# Mutating an antibody Fv against a DUF3562 protein

The target was a DUF3562 domain-containing protein from Amycolatopsis.

Target sequence: MSTPTLDTMASEQLDLHFAQLEDRLDQDYSEVTRARLHDLVGHERARFAGARIHAFVPILVERAVRVALTAPGRHRKD

Starting Fv, numbered sequentially along each chain: VH: QVQLQESGPGLVKPSQTLSLTCSFSGFSLTDDKDALGWIRQPSGKGLEWLAHILDDEIIFYNPSLKSRLTISKDTSKNQVSLKITSVTAADTAVYFCAHTAVLEDDKEYWGQGTLVTVSS VL: DIQMTQSTSSLSASVGDRVTITCRASQSVYSVLNWYQQKPGKAVKLLIYYASKLASGVPSRFSGSGSGTDYTLTISSLQQEDFATYFCQQNYGMPATFGQGTKLEIK

Here is the predicted structure of the unmutated complex.
């Protein structure tokens, strides 16, 4: 565990932003469960946890999740 | 090797559109892994971030300048262009392009910059 | 916007000195902070990222520290090639913003 304090602080700041994202995704992808959306967002957030430009993380995560949702069977296995 | 080279018009008249080009090699702008940014520096002053592009659908602009900025890429030429409309003397600066690897990584490369002067 | 303040615009030092340059953010930036070196006519060089991590190829005499709103760059034993202008930059908030710079001059 290399930087838990930094990850924790960034994660807390981002939680509000990603709750709003999940609300929008739930509206846009009505056939996907809220639990599935939460899991996808969590996966992409973990991938971007060390991003050099923190301000970009919300947009990068949203785009990555929307890409994953266009191929629903594949993103569960990735 | 990442390489970046800015080019611009040198001199632009007020109210015109300033066009800049960054020619690059050593990375691609086809996914969420590499970003190309534009930063400027007025003489004797600090640096100001303008924009970043990762691909055609992932673009970030400085909100204070967003209405005047357009960033685009030409993948076939490995070039990114930046346009700034309605320029004034406040847009006189050295303009840099820079590469940043988006995920945690110690690599960031800047071009040497190109001076643009806005003068009548 | 998050304002980055480098309270010292110019600093004189001799080869061999220990030098500290400070940077203060108008609100917490959670260590999402870079230090850069700029010399006239040269490409800007990343020295430190994430407040304390040394960029590849940067001499170990450079180090960064700080958290919250207060950050420092330290050069432990100044060399002739270190005379330059140094900027901090935050990448936490939108837009990214830079300090005004601290010019390090030979005494």
């Amino acid at each position: 565990m290399s930087t838990p304090t930094l990850d924790t602080m960034a994660s807390e700041q981002l939680d509000l932003h990603f709750a709003q994202l999940e609300d929008r995704l739930d509206q846009d992808y009505s056939e996907v469960t809220r639990a599935r959306l939460h899991d996808l967002v969590g996966h992409e957030r973990a991938r971007f946890a060390g991003a050099r430009i923190h301000a970009f993380v919300p947009i990068l995560v949203e785009r990555a999740v929307r890409v994953a949702l266009t191929a629903p069977g594949r993103h569960r296995k990735d | 090797q990442v390489q970046l080279q800015e080019s611009g018009p040198g001199l632009v008249k007020p109210s015109q559109t300033l066009s800049l080009t960054c020619s690059f090699s050593g990375f691609s702008l086809t996914d969420d892994k590499d970003a190309l940014g534009w930063i400027r520096q007025p003489s004797g002053k600090g640096l100001e971030w303008l924009a970043h592009i990762l691909d055609d659908e992932i673009i970030f602009y400085n909100p204070s300048l967003k209405s005047r900025l357009t960033i685009s890429k030409d993948t076939s030429k490995n070039q990114v262009s930046l346009k700034i409309t309605s320029v004034t003397a406040a847009d006189t600066a050295v303009y840099f392009c820079a590469h940043t690897a988006v995920l945690e990584d110690d690599k960031e490369y800047w071009g040497q910059g190109t001076l643009v002067t806005v003068s009548s | 916007d998050i304002q980055m303040t480098q309270s010292t615009s110019s600093l004189s030092a001799s080869v061999g000195d220990r030098v500290t340059i400070t940077c203060r953010a108008s609100q917490s930036v959670y260590s999402v902070l870079n230090w850069y070196q700029q010399k006239p006519g040269k490409a800007v060089k990343l020295l430190i990222y994430y407040a304390s991590k040394l960029a590849s190829g940067v001499p170990s005499r450079f180090s960064g520290s700080g958290s919250g709103t207060d950050y420092t760059l330290t050069i432990s034993s100044l060399q002739q090639e270190d005379f330059a202008t140094y900027f901090c930059q935050q990448n936490y908030g939108m837009p990214a913003t830079f300090g005004q710079g601290t010019k390090l001059e030979i005494k």

All structures and binding effects described here were predicted; none were measured.

## Step 1

Following heavy-chain H52P, L54I and D106P and light-chain S31T, the target was predicted to be bound worse than by the starting design, which remained the current lead. In CDR-H2, heavy-chain H52 had packed against target F56, and L54 against target L60; the other two positions had only grazed the target. The mutant could not be placed reliably, so its contacts offered no explanation. Proline restricts the backbone and lacks an amide hydrogen, so either new proline may have distorted a binding loop.

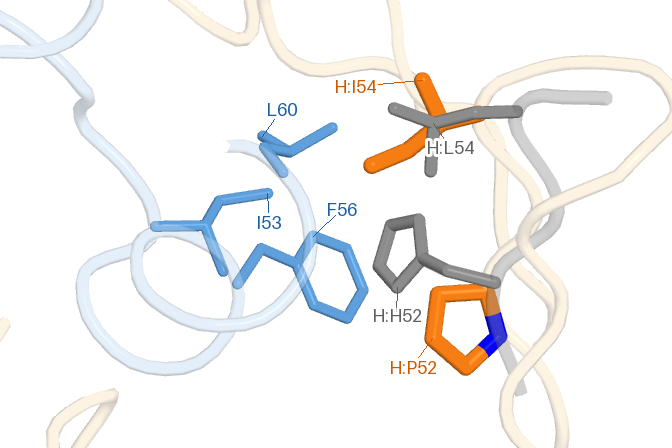
Heavy-chain L54I and H52P, with old side chains in gray and new ones in orange, beside target I53, F56 and L60 in blue. Each close-up shows one of several predicted models, with close polar atoms joined by dashes; the text follows the consensus of the predictions, so the two can differ.

## Step 2

Predicted binding after heavy-chain L54I and E104S and light-chain N91L and Y92W was on par with that of the current lead, so none was kept. Heavy-chain I54 reached target F56 as well as L60, while S104 retained a backbone hydrogen bond to target G50 but stopped packing against it. Light-chain L91 reproduced the asparagine's contacts. Light-chain W92 gained packing against target A10 and a hydrogen bond to H54, but gave up hydrogen bonds to Q13 and A55. Gains and losses may have cancelled.

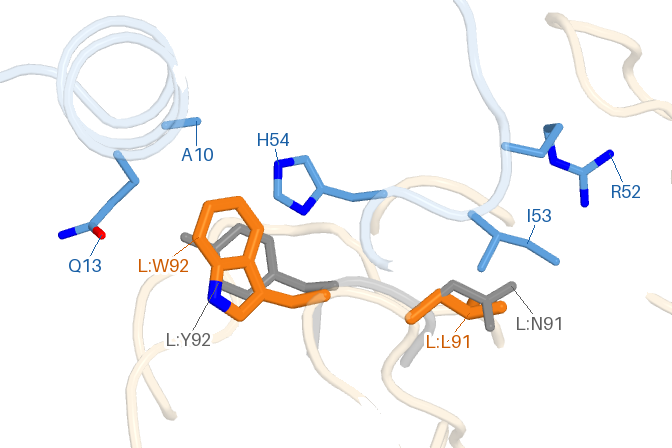
Light-chain Y92W and N91L with target A10, Q13, R52, I53 and H54.

## Step 3

Light-chain Y50A and Y92H left computed binding essentially unchanged, and the current lead stood. Light-chain Y50 had merely brushed target A49 and A51, so its ring probably contributed little. Light-chain H92 packed against and hydrogen-bonded to target H54, replacing the tyrosine's bonds to Q13 and A55. A new salt bridge between heavy-chain D55 and target R63 may have offset contacts lost elsewhere.

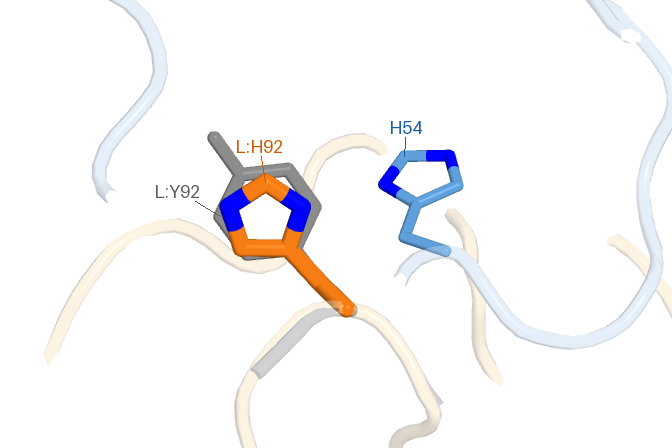
Light-chain Y92H beside target H54, with the old binder superimposed on the new pose.

## Step 4

Following heavy-chain F60Q, E104S and E108I, the target was predicted to be bound far worse than by the current lead, and the mutations were discarded. Heavy-chain F60 had rested against the hydrophobic target residues F56 and I59, and heavy-chain E108 had formed a salt bridge with target R52. No dependable model of the new complex emerged. Since E104S had appeared in the neutral step 2, the likelier causes were a polar glutamine facing a nonpolar patch, the loss of the arginine's charge partner, or both.

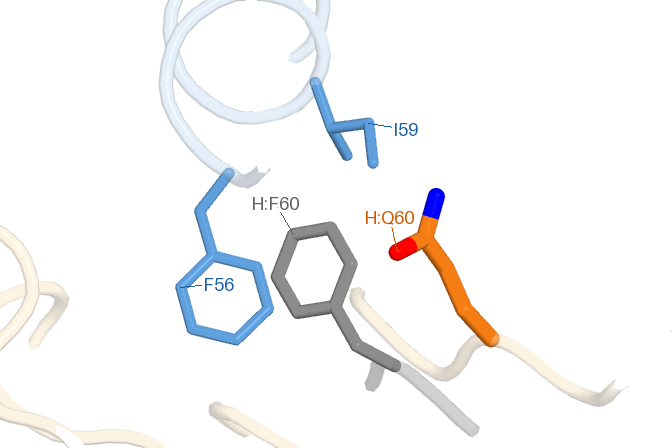
Heavy-chain F60Q with target F56 and I59.

## Step 5

Modelled binding after heavy-chain V102H and light-chain V32T and Y92L was worse than that of the current lead, which was retained. The backbone of heavy-chain V102 had hydrogen-bonded to that of target R52, and light-chain V32 and Y92 had both packed against target H54. The mutant's pose was uncertain. A bulkier histidine might have disturbed the close backbone pairing, or the light-chain mutations might have loosened the fit around target H54.

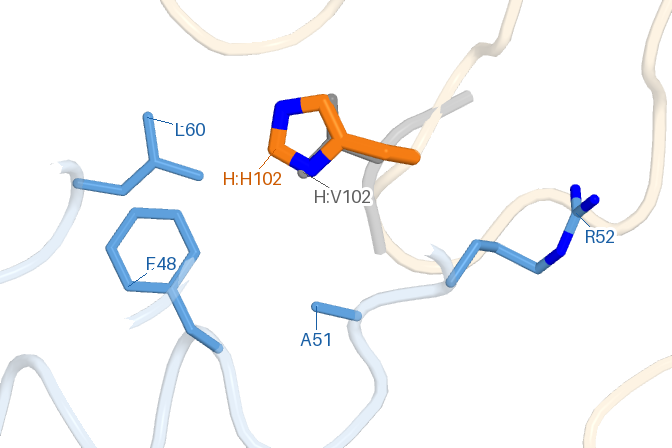
Heavy-chain V102H with target F48, A51, R52 and L60.

## Step 6

Heavy-chain L103D and light-chain Y92I weakened predicted binding and were dropped. Heavy-chain L103 had lain against target R47 and F48, while light-chain Y92 had engaged target Q13, H54 and A55. The new contacts could not be established. Burying aspartate beside a phenylalanine would cost it its hydration, and isoleucine offers neither a ring nor a polar group, so either mutation could have been responsible.

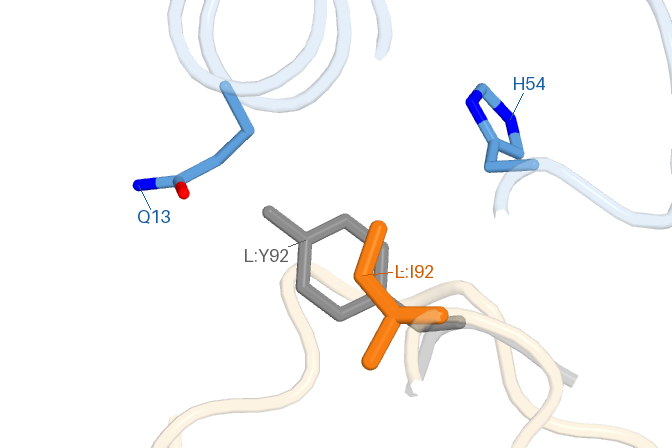
Light-chain Y92I with target Q13 and H54.

## Step 7

Following heavy-chain D105S and light-chain Y30M and Y92Q, the target was predicted to be bound better than by the current lead, and this variant took its place. Heavy-chain S105 preserved a backbone hydrogen bond to target R52. Light-chain M30 packed against target A10, whereas the tyrosine had met M9, and light-chain Q92 traded the old contacts at its position for a hydrogen bond to target H54.

Unmutated residues also gained partners: light-chain S28 hydrogen-bonded to target D7, heavy-chain T100 hydrogen-bonded to target R52, and heavy-chain H52 reached target I53. Replacing two bulky rings with flexible side chains may have let the Fv settle more closely, although no single mutation could be credited.

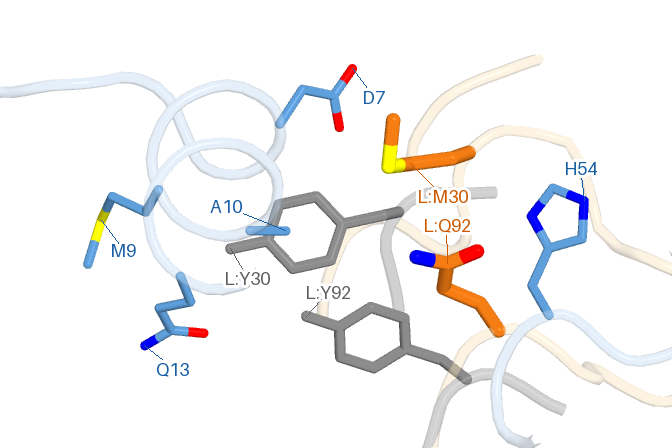
Light-chain Y92Q and Y30M with target D7, M9, A10, Q13 and H54.

## Step 8

Computed binding after heavy-chain D32Y and F60L was about equal to that of the current lead, so neither was adopted. Heavy-chain D32, which by now formed a salt bridge with target R63, gave way to a tyrosine that packed against and hydrogen-bonded to the same arginine. Heavy-chain L60 still touched target F56 but exchanged I59 for A55. Set beside the glutamine of step 4, this suggested that the position needed hydrophobicity more than an aromatic ring.

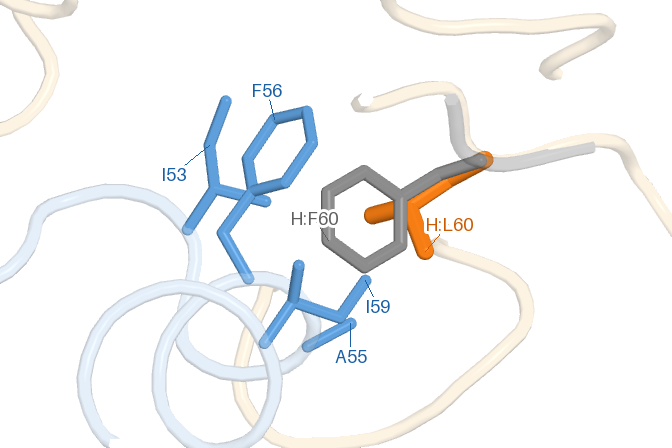
Heavy-chain F60L with target I53, A55, F56 and I59.

## Step 9

Heavy-chain H52F and D55E weakened modelled binding, leaving the current lead in place. Heavy-chain F52 packed against target I53 and F56 just as histidine had, and E55 maintained the salt bridge to target R63. The contacts therefore did not explain the decline. Side chains can keep the same partners yet fit less comfortably, and both replacements were somewhat larger.

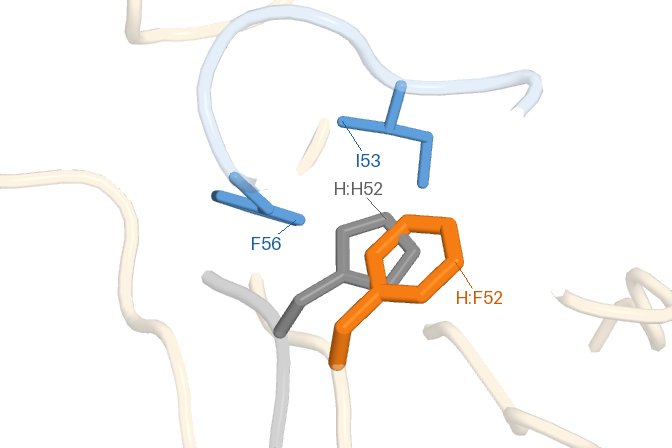
Heavy-chain H52F with target I53 and F56.

## Step 10

Following heavy-chain F60L, T100S and S105G and light-chain S28T, the target was expected to be bound about as well as by the current lead, which was kept. Heavy-chain L60 again met target A55 and F56. Heavy-chain S100 lost the hydrogen bond to target R52, whereas G105 kept its own, which ran through the backbone and needed no side chain. Light-chain T28, bearing a hydroxyl like serine, still bonded to target D7 and packed against L6. Added heavy-chain packing around target F56 and L60 may have balanced the hydrogen bonds lost from CDR-H3.

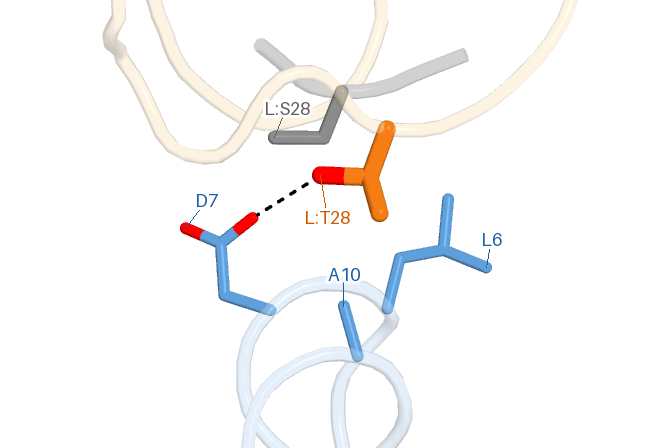
Light-chain S28T with target L6, D7 and A10.

## Step 11

Predicted binding after heavy-chain T100I and E108D and light-chain M30I and N91G was worse than that of the current lead, and the set was rejected. Heavy-chain T100 and E108 had held target R52 by a hydrogen bond and a salt bridge, while light-chain M30 and N91 had packed against target A10 and I53, respectively. Without a trustworthy pose, the cause stayed open. Candidates included the missing threonine hydroxyl, the shorter reach of aspartate and the gap left by glycine.

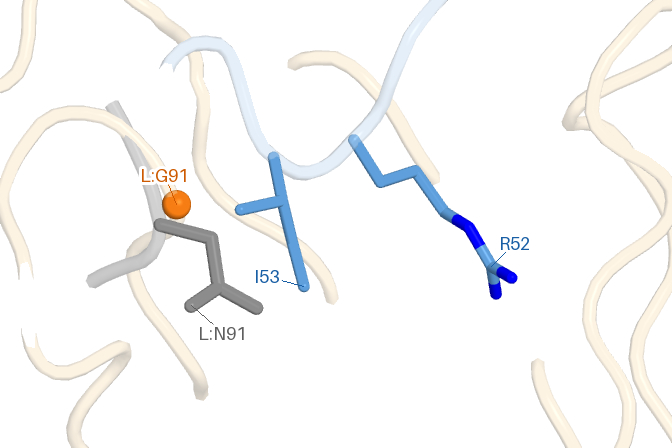
Light-chain N91G with target R52 and I53.

## Step 12

Heavy-chain T100V and E108D with light-chain N91G and Q92F weakened computed binding and were not carried forward. Heavy-chain V100 packed against target I53 but lost the hydrogen bond to R52, although D108 preserved the salt bridge. Light-chain G91 kept its backbone bonds to target H54 and A55 but no longer covered I53. Light-chain F92 reached target A10 and L14 at the expense of the hydrogen bond to H54. The new nonpolar contacts apparently did not repay these losses.

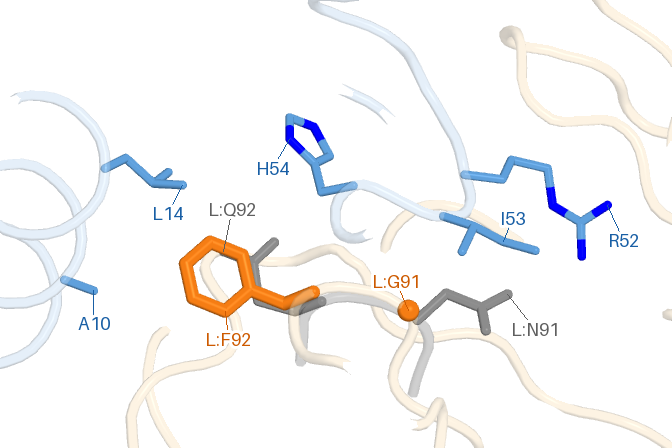
Light-chain N91G and Q92F with target A10, L14, R52, I53 and H54.

## Step 13

Following light-chain N91L and Q92W, the target was predicted to be bound better, and the double mutant became the current lead. Light-chain L91 retained the backbone bonds to target H54 and A55 while presenting a nonpolar side chain to I53. Light-chain W92 spread across target A10, L14 and H54 and made backbone hydrogen bonds with H54 and A55. The broad indole plausibly suited a surface spanning two target helices.

The same two residues had brought no net gain in step 2. There, tryptophan replaced tyrosine and several other positions differed, so the benefit seemed to depend on context.

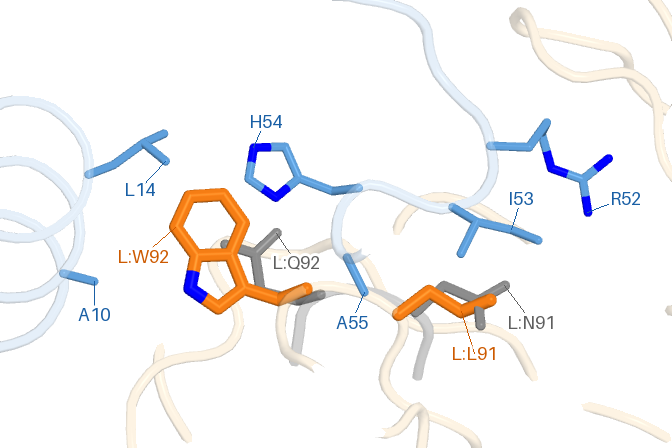
Light-chain N91L and Q92W with target A10, L14, R52, I53, H54 and A55.

## Step 14

Modelled binding after heavy-chain L54I and I59K and light-chain M30I and A96L was better than that of the current lead, and all four were carried forward. Light-chain A96 had made no lasting contact, but leucine reached target I53 and F56. Heavy-chain I54 turned a glancing touch on target L60 into packing. Light-chain I30 stayed against target A10 while releasing D7, and heavy-chain position 59 had no steady target partner before or after. Fuller coverage of the hydrophobic patch was the likeliest explanation, though the mutations were not tested separately.

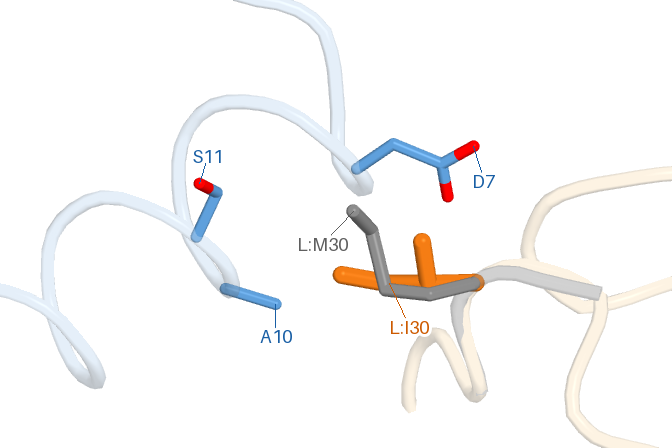
Light-chain M30I with target D7, A10 and S11.

## Step 15

Heavy-chain T100M and K107E weakened predicted binding, so the current lead was retained. Heavy-chain M100 packed against target R52 and I53 but lacked threonine's hydrogen bond to the arginine. Heavy-chain E107 kept the backbone bond to target R52 without adding a salt bridge, and the bridge between heavy-chain D32 and target R63 disappeared. Isoleucine, valine and methionine at heavy-chain position 100 had all accompanied declines while serine had not, suggesting a preference for a small polar residue, although each came with other mutations.

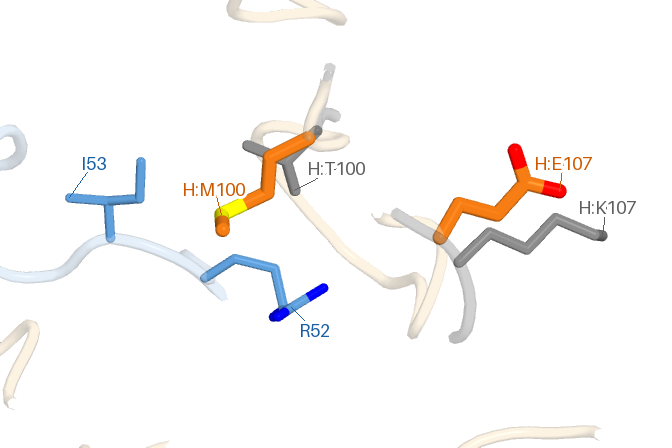
Heavy-chain T100M and K107E with target R52 and I53.

## The final design

The best design was the lead from step 14, predicted to bind far better than the starting Fv and with a confidently modelled interface. It carried heavy-chain L54I, I59K and D105S and light-chain Y30I, N91L, Y92W and A96L.

Final sequence: VH: QVQLQESGPGLVKPSQTLSLTCSFSGFSLTDDKDALGWIRQPSGKGLEWLAHIIDDEIKFYNPSLKSRLTISKDTSKNQVSLKITSVTAADTAVYFCAHTAVLESDKEYWGQGTLVTVSS VL: DIQMTQSTSSLSASVGDRVTITCRASQSVISVLNWYQQKPGKAVKLLIYYASKLASGVPSRFSGSGSGTDYTLTISSLQQEDFATYFCQQLWGMPLTFGQGTKLEIK

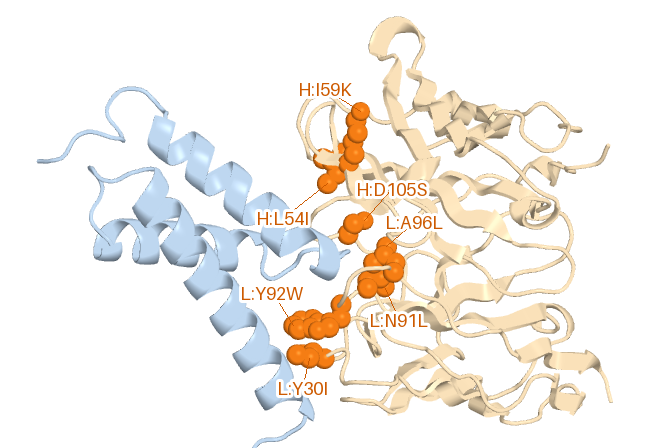
The whole final complex, with the target in pale blue, the binder in pale orange and side chains that differ from the start as orange spheres.

## What the target wanted from a binder

The predictions favored hydrophobic cover for target I53, F56, I59 and L60. Heavy-chain W49, H52, I54 and F60 and light-chain L91, M94 and L96 supplied it, with leucine tolerated at heavy-chain position 60. Around target A10 and H54, they favored light-chain W92 alongside a nonaromatic hydrophobic residue at position 30, with a hydroxyl at light-chain position 28 facing target D7.

The favored designs also gave the target's arginines polar partners: heavy-chain T100 and E108 for R52, and the acidic heavy-chain D32, D55 and E57 for R63. Backbone hydrogen bonds from CDR-H3 and CDR-L3 held target R52, H54 and A55.

The changes to avoid, each inferred from combined mutations, were prolines in the heavy-chain loops, larger residues at heavy-chain 52, 55 or 102, polar ones at 60 or 103, and nonpolar ones at 100 or 108. In the light chain, the predictions disfavored variants with glycine at 91 or with leucine, isoleucine or phenylalanine at 92.